Biochemist: The target is an IrrE N-terminal-like domain-containing protein from a Candidatus Saccharibacteria bacterium, possibly just one domain of it.

Target sequence: MPKILSSVLLLEQLQRDYPKIDFVAANRFSWHGGSRVVSYRPESLSSEKSTHTLLHEVGHALLKHADYTTDIQLLQMEVAAWVKAHELAEAYGITLDQDHIEDCTDSYRDWLHVRSTCPTCYARSLQINQTTYRCHNCQTTWHVTRSRLCRPYRRRNERI

Starting minibinder, 67 residues: QSLFDFLLSFILDLLKAFKRNSDKDNNEEVADAFIKQFEDLKDLVSDPEDKEEFDRLIKEFIDWRSR

A model of the two together, with the target as the first chain:
Amino acid sequence: MPKILSSVLLLEQLQRDYPKIDFVAANRFSWHGGSRVVSYRPESLSSEKSTHTLLHEVGHALLKHADYTTDIQLLQMEVAAWVKAHELAEAYGITLDQDHIEDCTDSYRDWLHVRSTCPTCYARSLQINQTTYRCHNCQTTWHVTRSRLCRPYRRRNERI
Amino acid sequence: QSLFDFLLSFILDLLKAFKRNSDKDNNEEVADAFIKQFEDLKDLVSDPEDKEEFDRLIKEFIDWRSR
């Protein structure tokens, strides 16, 4: 059997193997834990990077990822989803680009670094709820946006 | 820089901030939150030796708080 690298064929195989996951066409790749939906972007399915993203979102689905309360918990979930994506890739005979996964990991690191750094004294700080950090050194509080489970590194490239 | 090196640096920065400005008697809830987030970070590490390093760091924090 020829090795099929098309994300369309992979998507069809995933649908057969995981019938309890609803795969829905949308404008992005994502996992929605409440509805057990994996969204995918059909116009992106011809690319090798979409294979990585699709397996990553299925990784979230298989791990039954849902709500999180802190950025660290989200990071834990994202890293675990990549581990599951590697397992899936092995099962489907797909070679993942490790440089791409490292780029995603770097984006998680940069994202957490920016959000957790006190704007007044630059001390590393702890999150006190989903949208707020507080510095233990100088008592400054600041707000952060809620994170999404996909594609965090592209948004950083659009910022200063 | 690997994700482990970043997580280690992140934890060391947090420990430094706590040691510098913490009133040990007034920070029990914050210390508990720190330990929980530390344990969550440890779960990201697959290498047993690296897990032992995280355990050593949290023990150092607990020992520091008890002095």

What is the site like?

Structural biologist: One part is helical, including target I72, L75, Q76, R109, L112 and H113. The other consists of strands and loops, including target R124, L126, I128, R134 and H136. All structures and binding changes here are computed predictions, not measurements. The starting binder has no reliably predicted placement.

Biochemist: What happens with binder mutations F10->N and A17->S in helix 1, plus L41->D in helix 2?

Structural biologist: Predicted binding is weaker, so the start remains the running best. All three replace nonpolar side chains with polar ones, but neither design is placed reliably enough for contacts to explain the result.

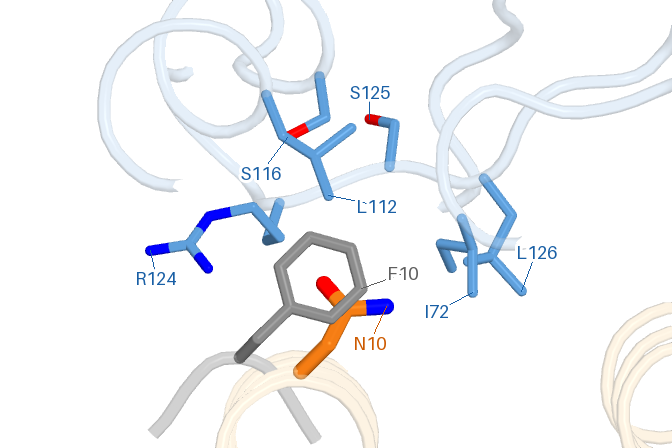
F10->N, with the old side chain gray, the new one orange, and target residues including I72, L112 and R124 blue. In every panel, a dashed line is a polar contact in that particular model; the text counts only contacts that most of the models share.

Biochemist: And L44->D alone, in helix 2?

Structural biologist: This variant is predicted to bind worse and is dropped. A carboxylate may be a poor substitute for hydrophobic bulk here, though the binder's placement remains uncertain.

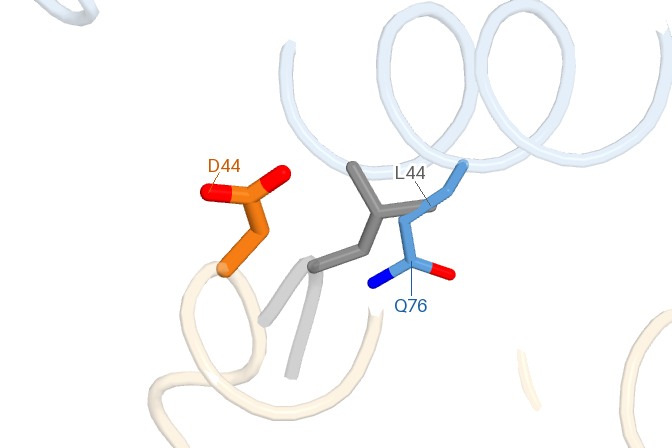
L44->D near target Q76, with the old binder overlaid on the new pose.

Biochemist: What about V30->Y, also in helix 2?

Structural biologist: Predicted binding is stronger, making this the running best. The binder now has a defined placement, with Y30 against target L126, R134 and H136 and hydrogen bonded to the backbones of L126 and R134. A broad ring with a polar tip plausibly anchors it where the short valine could not.

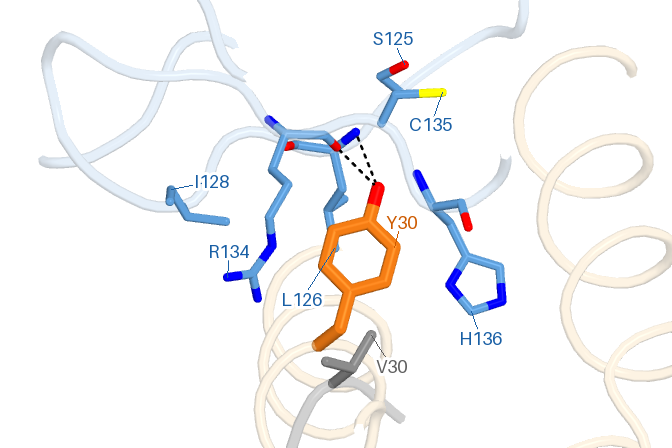
V30->Y among target L126, R134, H136 and their neighbours.

Biochemist: How does L14->I in helix 1 fare?

Structural biologist: Predicted binding is about the same, so L14 stays. Either isomer touches target L126, suggesting that the branch point matters little here, although binder F10 loses contact with target S125.

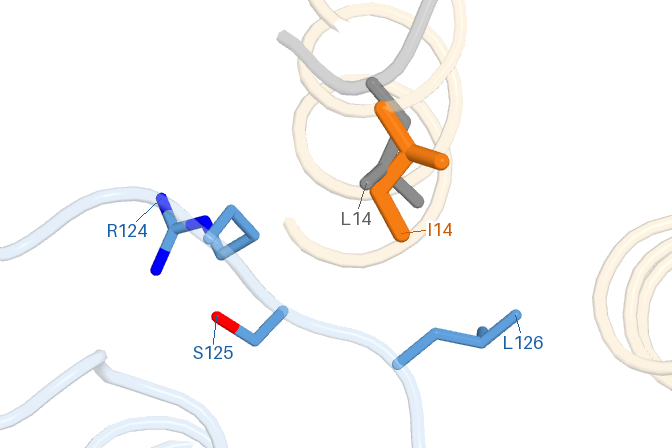
L14->I beside target R124, S125 and L126.

Biochemist: What does Y30->W do?

Structural biologist: It leaves predicted binding essentially unchanged, and Y30 is retained. Tryptophan gives up the backbone hydrogen bonds but keeps the packing partners and adds target C135. Its larger surface may offset the lost bonds, though contacts along binder helix 1 shift too.

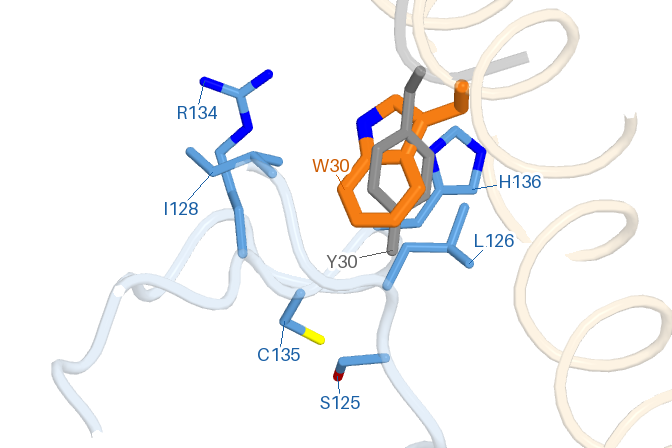
Y30->W with target L126, R134, C135 and H136.

Biochemist: And L41->V in helix 2?

Structural biologist: The variant is predicted to bind about as well, and is not kept. Leucine rests against target I72, whereas the shorter valine only grazes it. Binder D13 gains contact with target R124, which might compensate.

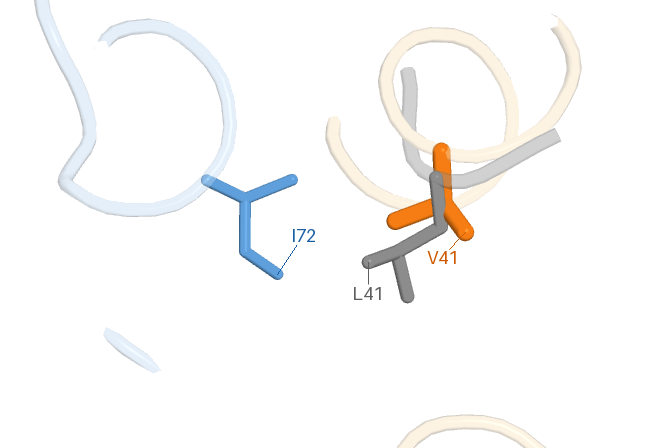
L41->V next to target I72.

Biochemist: What about S9->E in helix 1?

Structural biologist: There is no clear change in predicted binding, so S9 stays. Serine's hydrogen bond to target R124 disappears, and glutamate finds no lasting partner despite its complementary charge. That bond appears dispensable, perhaps because binder D13 now meets the arginine.

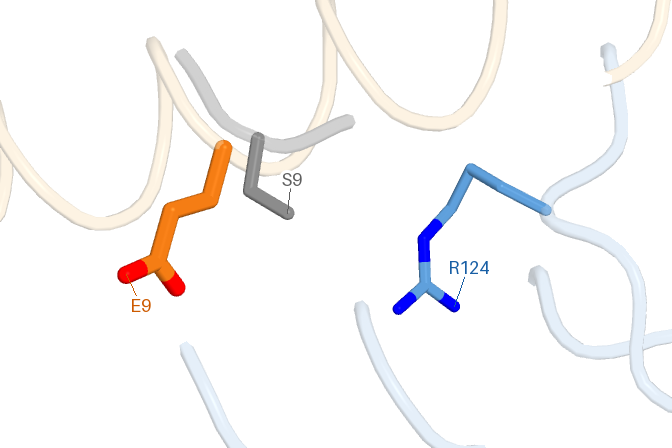
S9->E near target R124.

Biochemist: How about S2->A, in the binder's N-terminal loop?

Structural biologist: Predicted binding holds level, and the running best stands. Serine only brushes target R109, and alanine brushes target D106 and R109, so neither seems to contribute much.

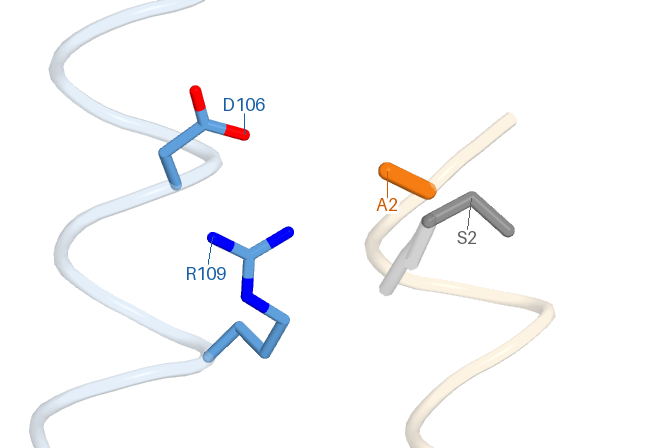
S2->A with target D106 and R109.

Biochemist: And its neighbour, Q1->R?

Structural biologist: This variant is predicted to bind much the same, so Q1 remains. Its backbone hydrogen bond to target R109 is lost with arginine, which makes no persistent contact. A bond at a presumably mobile chain end may be worth little.

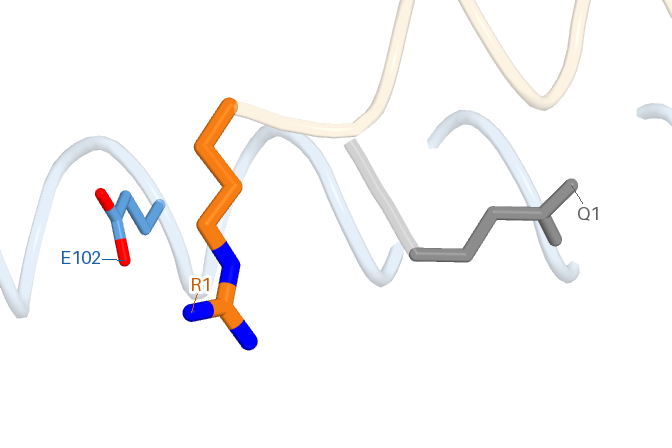
Q1->R and target E102, with the old binder superimposed on the new pose.

Biochemist: What comes of L41->I?

Structural biologist: It is predicted to bind better and becomes the running best. Both isomers meet target I72. Elsewhere, binder L14 gains packing with target S125 and binder D40 with target Q76, while binder Q37 leaves I72. Since valine brought no gain, I infer that branching near the backbone helps only with enough length to reach I72 fully.

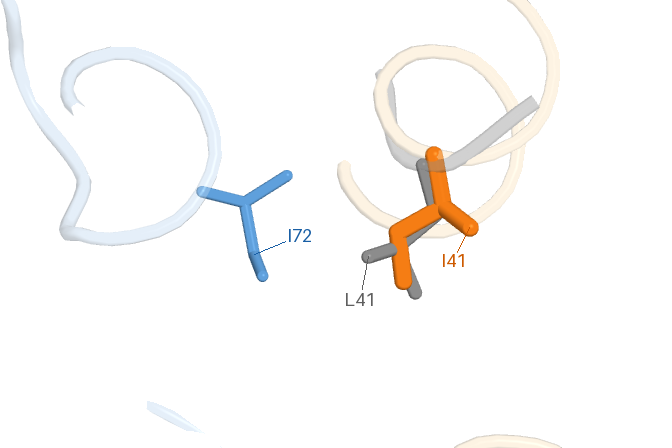
L41->I beside target I72.

Biochemist: What if L14->I is combined with D40->E and L44->A in helix 2?

Structural biologist: Predicted binding is far weaker, and the set is discarded. Binder D40 lay against target Q76 and hydrogen bonded to it through its backbone, whereas E40 merely skims that area. Binder A44 keeps Q76 but loses target V79, and binder I14 loses target S125. L14->I was neutral earlier, which casts suspicion on the helix 2 mutations without isolating either.

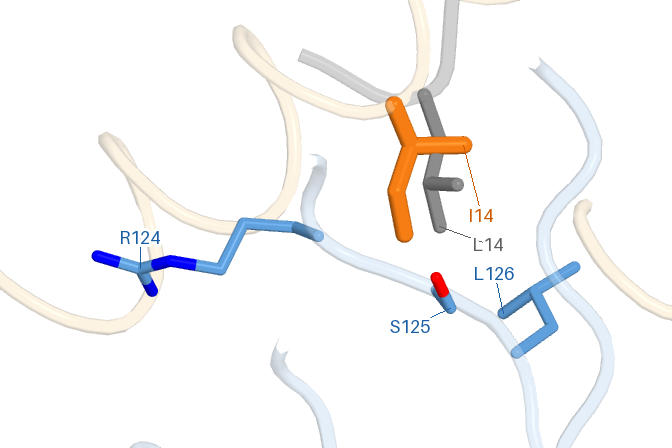
L14->I with target R124, S125 and L126.

Biochemist: And L14->Y by itself?

Structural biologist: That is predicted to bind worse, so leucine stays. Tyrosine trades target R124 for H136, while binder Y30 loses its backbone hydrogen bonds to the target and its packing with target L126. The new ring probably competes with Y30 for the same patch.

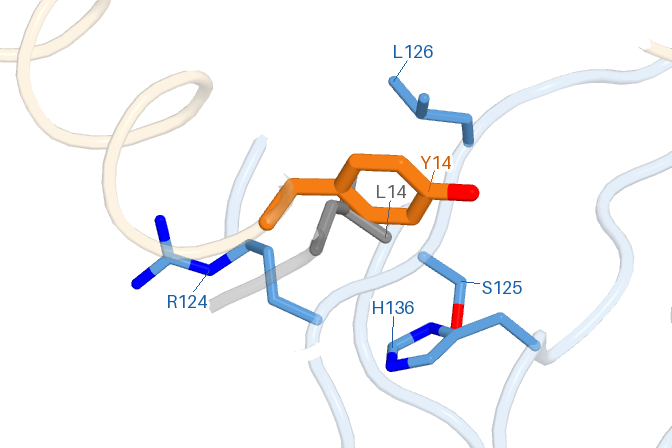
L14->Y among target R124, S125, L126 and H136.

Biochemist: What about S2->E, together with F18->N in helix 1 and N21->T in the following loop?

Structural biologist: Predicted binding is much weaker, and none is kept. Binder F18 and N21 both lay against target H136, and now the binder cannot be placed reliably at all. Disrupting that patch, or the binder's own core, could be responsible, but the three mutations cannot be separated.

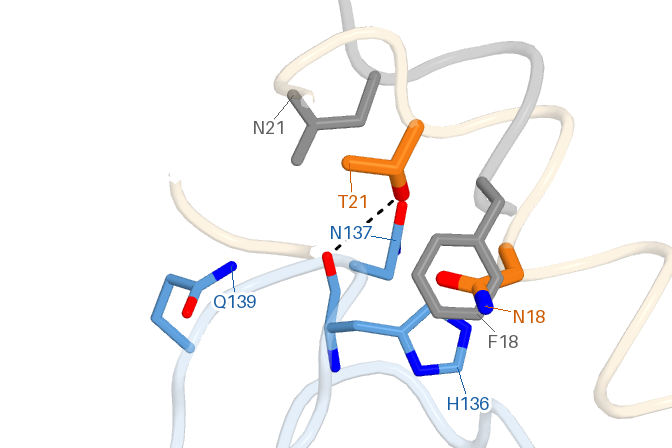
N21->T and F18->N near target H136, N137 and Q139.

Biochemist: How does F6->Y in helix 1 turn out?

Structural biologist: The variant is predicted to bind better and takes over as the running best. The ring keeps target R109, H113 and R124, loses L112, and adds a hydrogen bond to H113. A hydroxyl seems well suited to these polar surroundings. New hydrogen bonds from binder S9 to target R124 and binder D43 to target Q76 may also help.

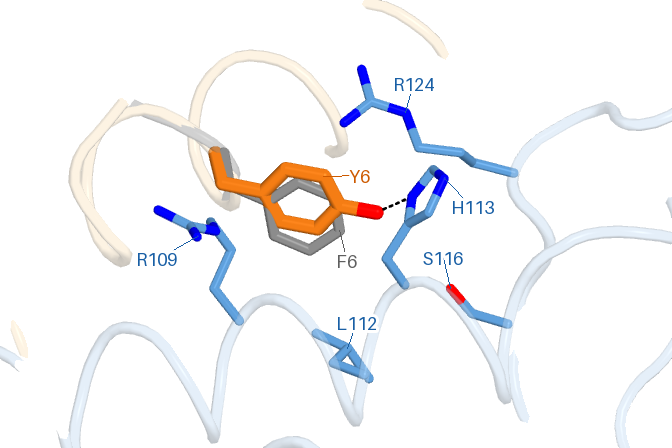
F6->Y with target R109, L112, H113 and R124.

Biochemist: And F34->H in helix 2?

Structural biologist: It is predicted to bind far worse, so F34 stays. Histidine actually touches target L126 more than phenylalanine did, but binder Y30 loses its packing and hydrogen bond with that residue. Phenylalanine may support Y30, a helical turn away, in a way the smaller, polar ring cannot.

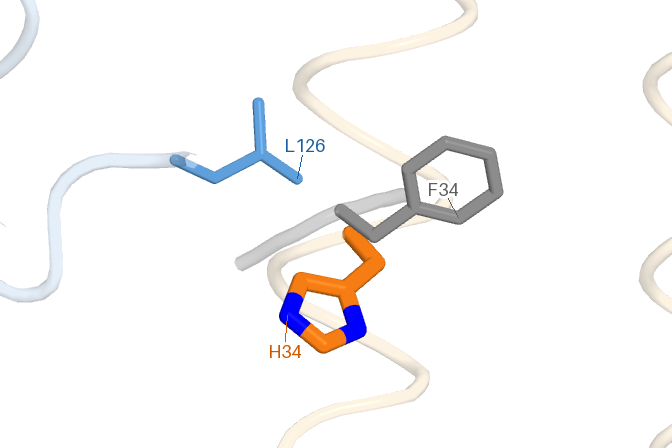
F34->H beside target L126.

Biochemist: What happens with N26->L, A33->I and L44->I, all along helix 2?

Structural biologist: Predicted binding is stronger, and all three enter the running best. Binder I33 extends alanine's contact with target L126 to I128. Binder I44 keeps target Q76 and exchanges V79 for L75. Binder L26 only grazes target H136 and Q139, where asparagine had no stable contact. A closer hydrophobic fit is plausible, but this variant alone cannot assign credit.

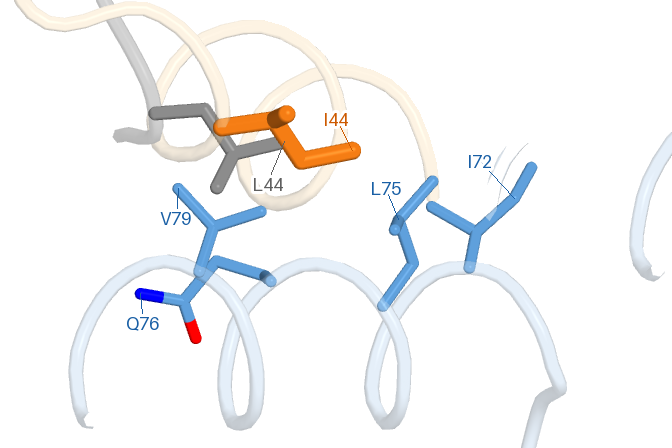
L44->I among target I72, L75, Q76 and V79.

Biochemist: What does F10->K in helix 1 do?

Structural biologist: It weakens predicted binding and is dropped. Phenylalanine lies against target I72, L112, S116 and R124, while lysine instead hydrogen bonds to target S116 and the S125 backbone. Those bonds apparently do not repay the lost hydrophobic packing.

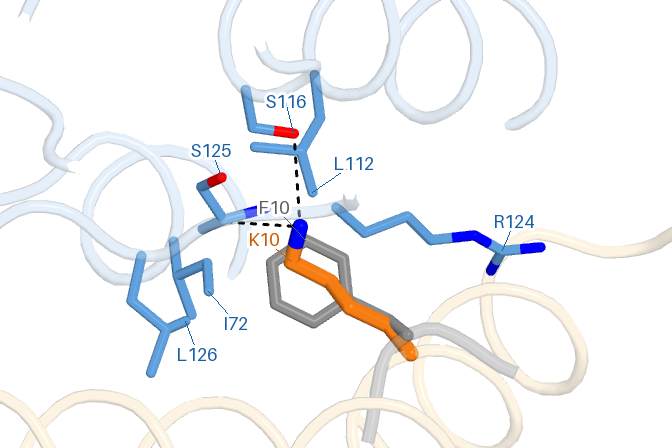
F10->K with target I72, L112, S116, R124 and S125.

Biochemist: And F10->K with L14->I and V45->F, in the loop after helix 2?

Structural biologist: Predicted binding roughly matches the running best, which stays in place. Binder K10 makes the same hydrogen bonds as before and also lies along target R124 and L126. Binder I14 exchanges target S125 for H136, while neither side chain at binder position 45 has a lasting target contact. One or both added mutations seem to offset lysine's cost.

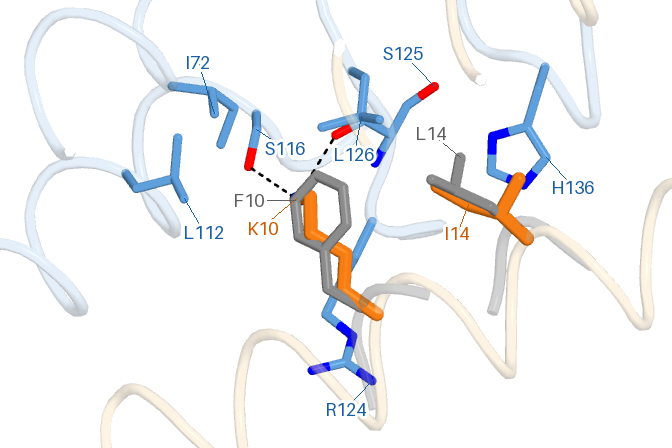
F10->K and L14->I with target S116, R124, S125, L126 and H136.

Biochemist: What about the reversion I44->L?

Structural biologist: It is predicted to bind worse, so I44 stays. Leucine moves back from target L75 to V79. Farther off, binder I33 loses target I128, and binder Y30 loses its bonds to the target backbone, though it gains another to R134. This isolates a benefit of isoleucine at 44, perhaps through how it seats the whole helix.

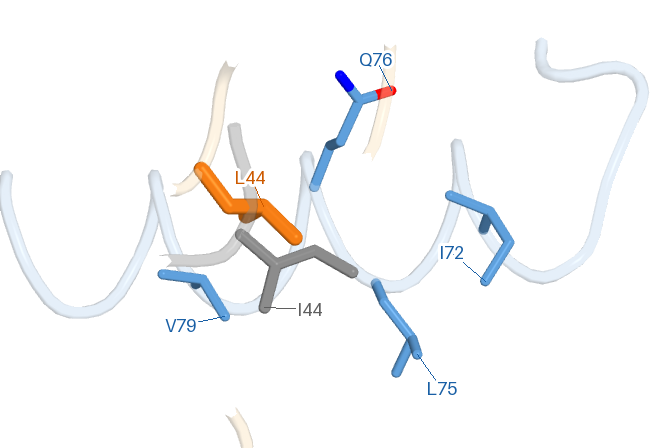
I44->L among target I72, L75, Q76 and V79.

Biochemist: Which design is best overall?

Structural biologist: The one carrying F6->Y, N26->L, V30->Y, A33->I, L41->I and L44->I. It is predicted to bind far better than the start, with a confidently modelled interface.

Final sequence: QSLFDYLLSFILDLLKAFKRNSDKDLNEEYADIFIKQFEDIKDIVSDPEDKEEFDRLIKEFIDWRSR

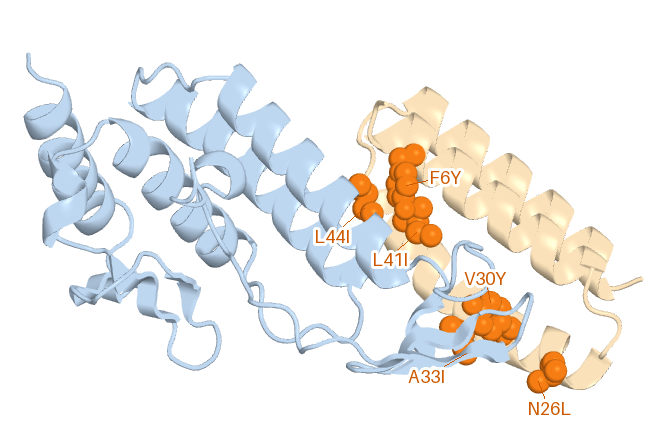
The final complex, with the target pale blue, the binder pale orange, and side chains that differ from the start as orange spheres.

Biochemist: So what does this target want from a binder?

Structural biologist: On the strand and loop side, the predictions favor a large aromatic at binder position 30, against target L126, R134 and H136. Tyrosine adds hydrogen bonds to the backbone, though tryptophan does about as well. Around it, they favor leucine or isoleucine at binder position 14 and phenylalanine at 34. Binder I33 covers target L126 and I128, although its own contribution is not isolated.

On the helical side, they favor isoleucines at binder positions 41 and 44 against target I72, L75 and Q76, tyrosine at 6 bonding to target H113, and phenylalanine at 10 spanning target I72 and L112. The final model also has salt bridges from binder D13 to target R124 and binder E29 to target R134, neither probed by mutation.

The predictions disfavor tyrosine at binder position 14, histidine at 34, aspartate at 44 and lysine at 10 on its own. They also warn against the combinations that alter binder F18 and N21 beside target H136, or binder positions 40 and 44 beside target Q76. A new local contact tends not to improve predicted binding when binder Y30 loses its hold on target L126 in exchange.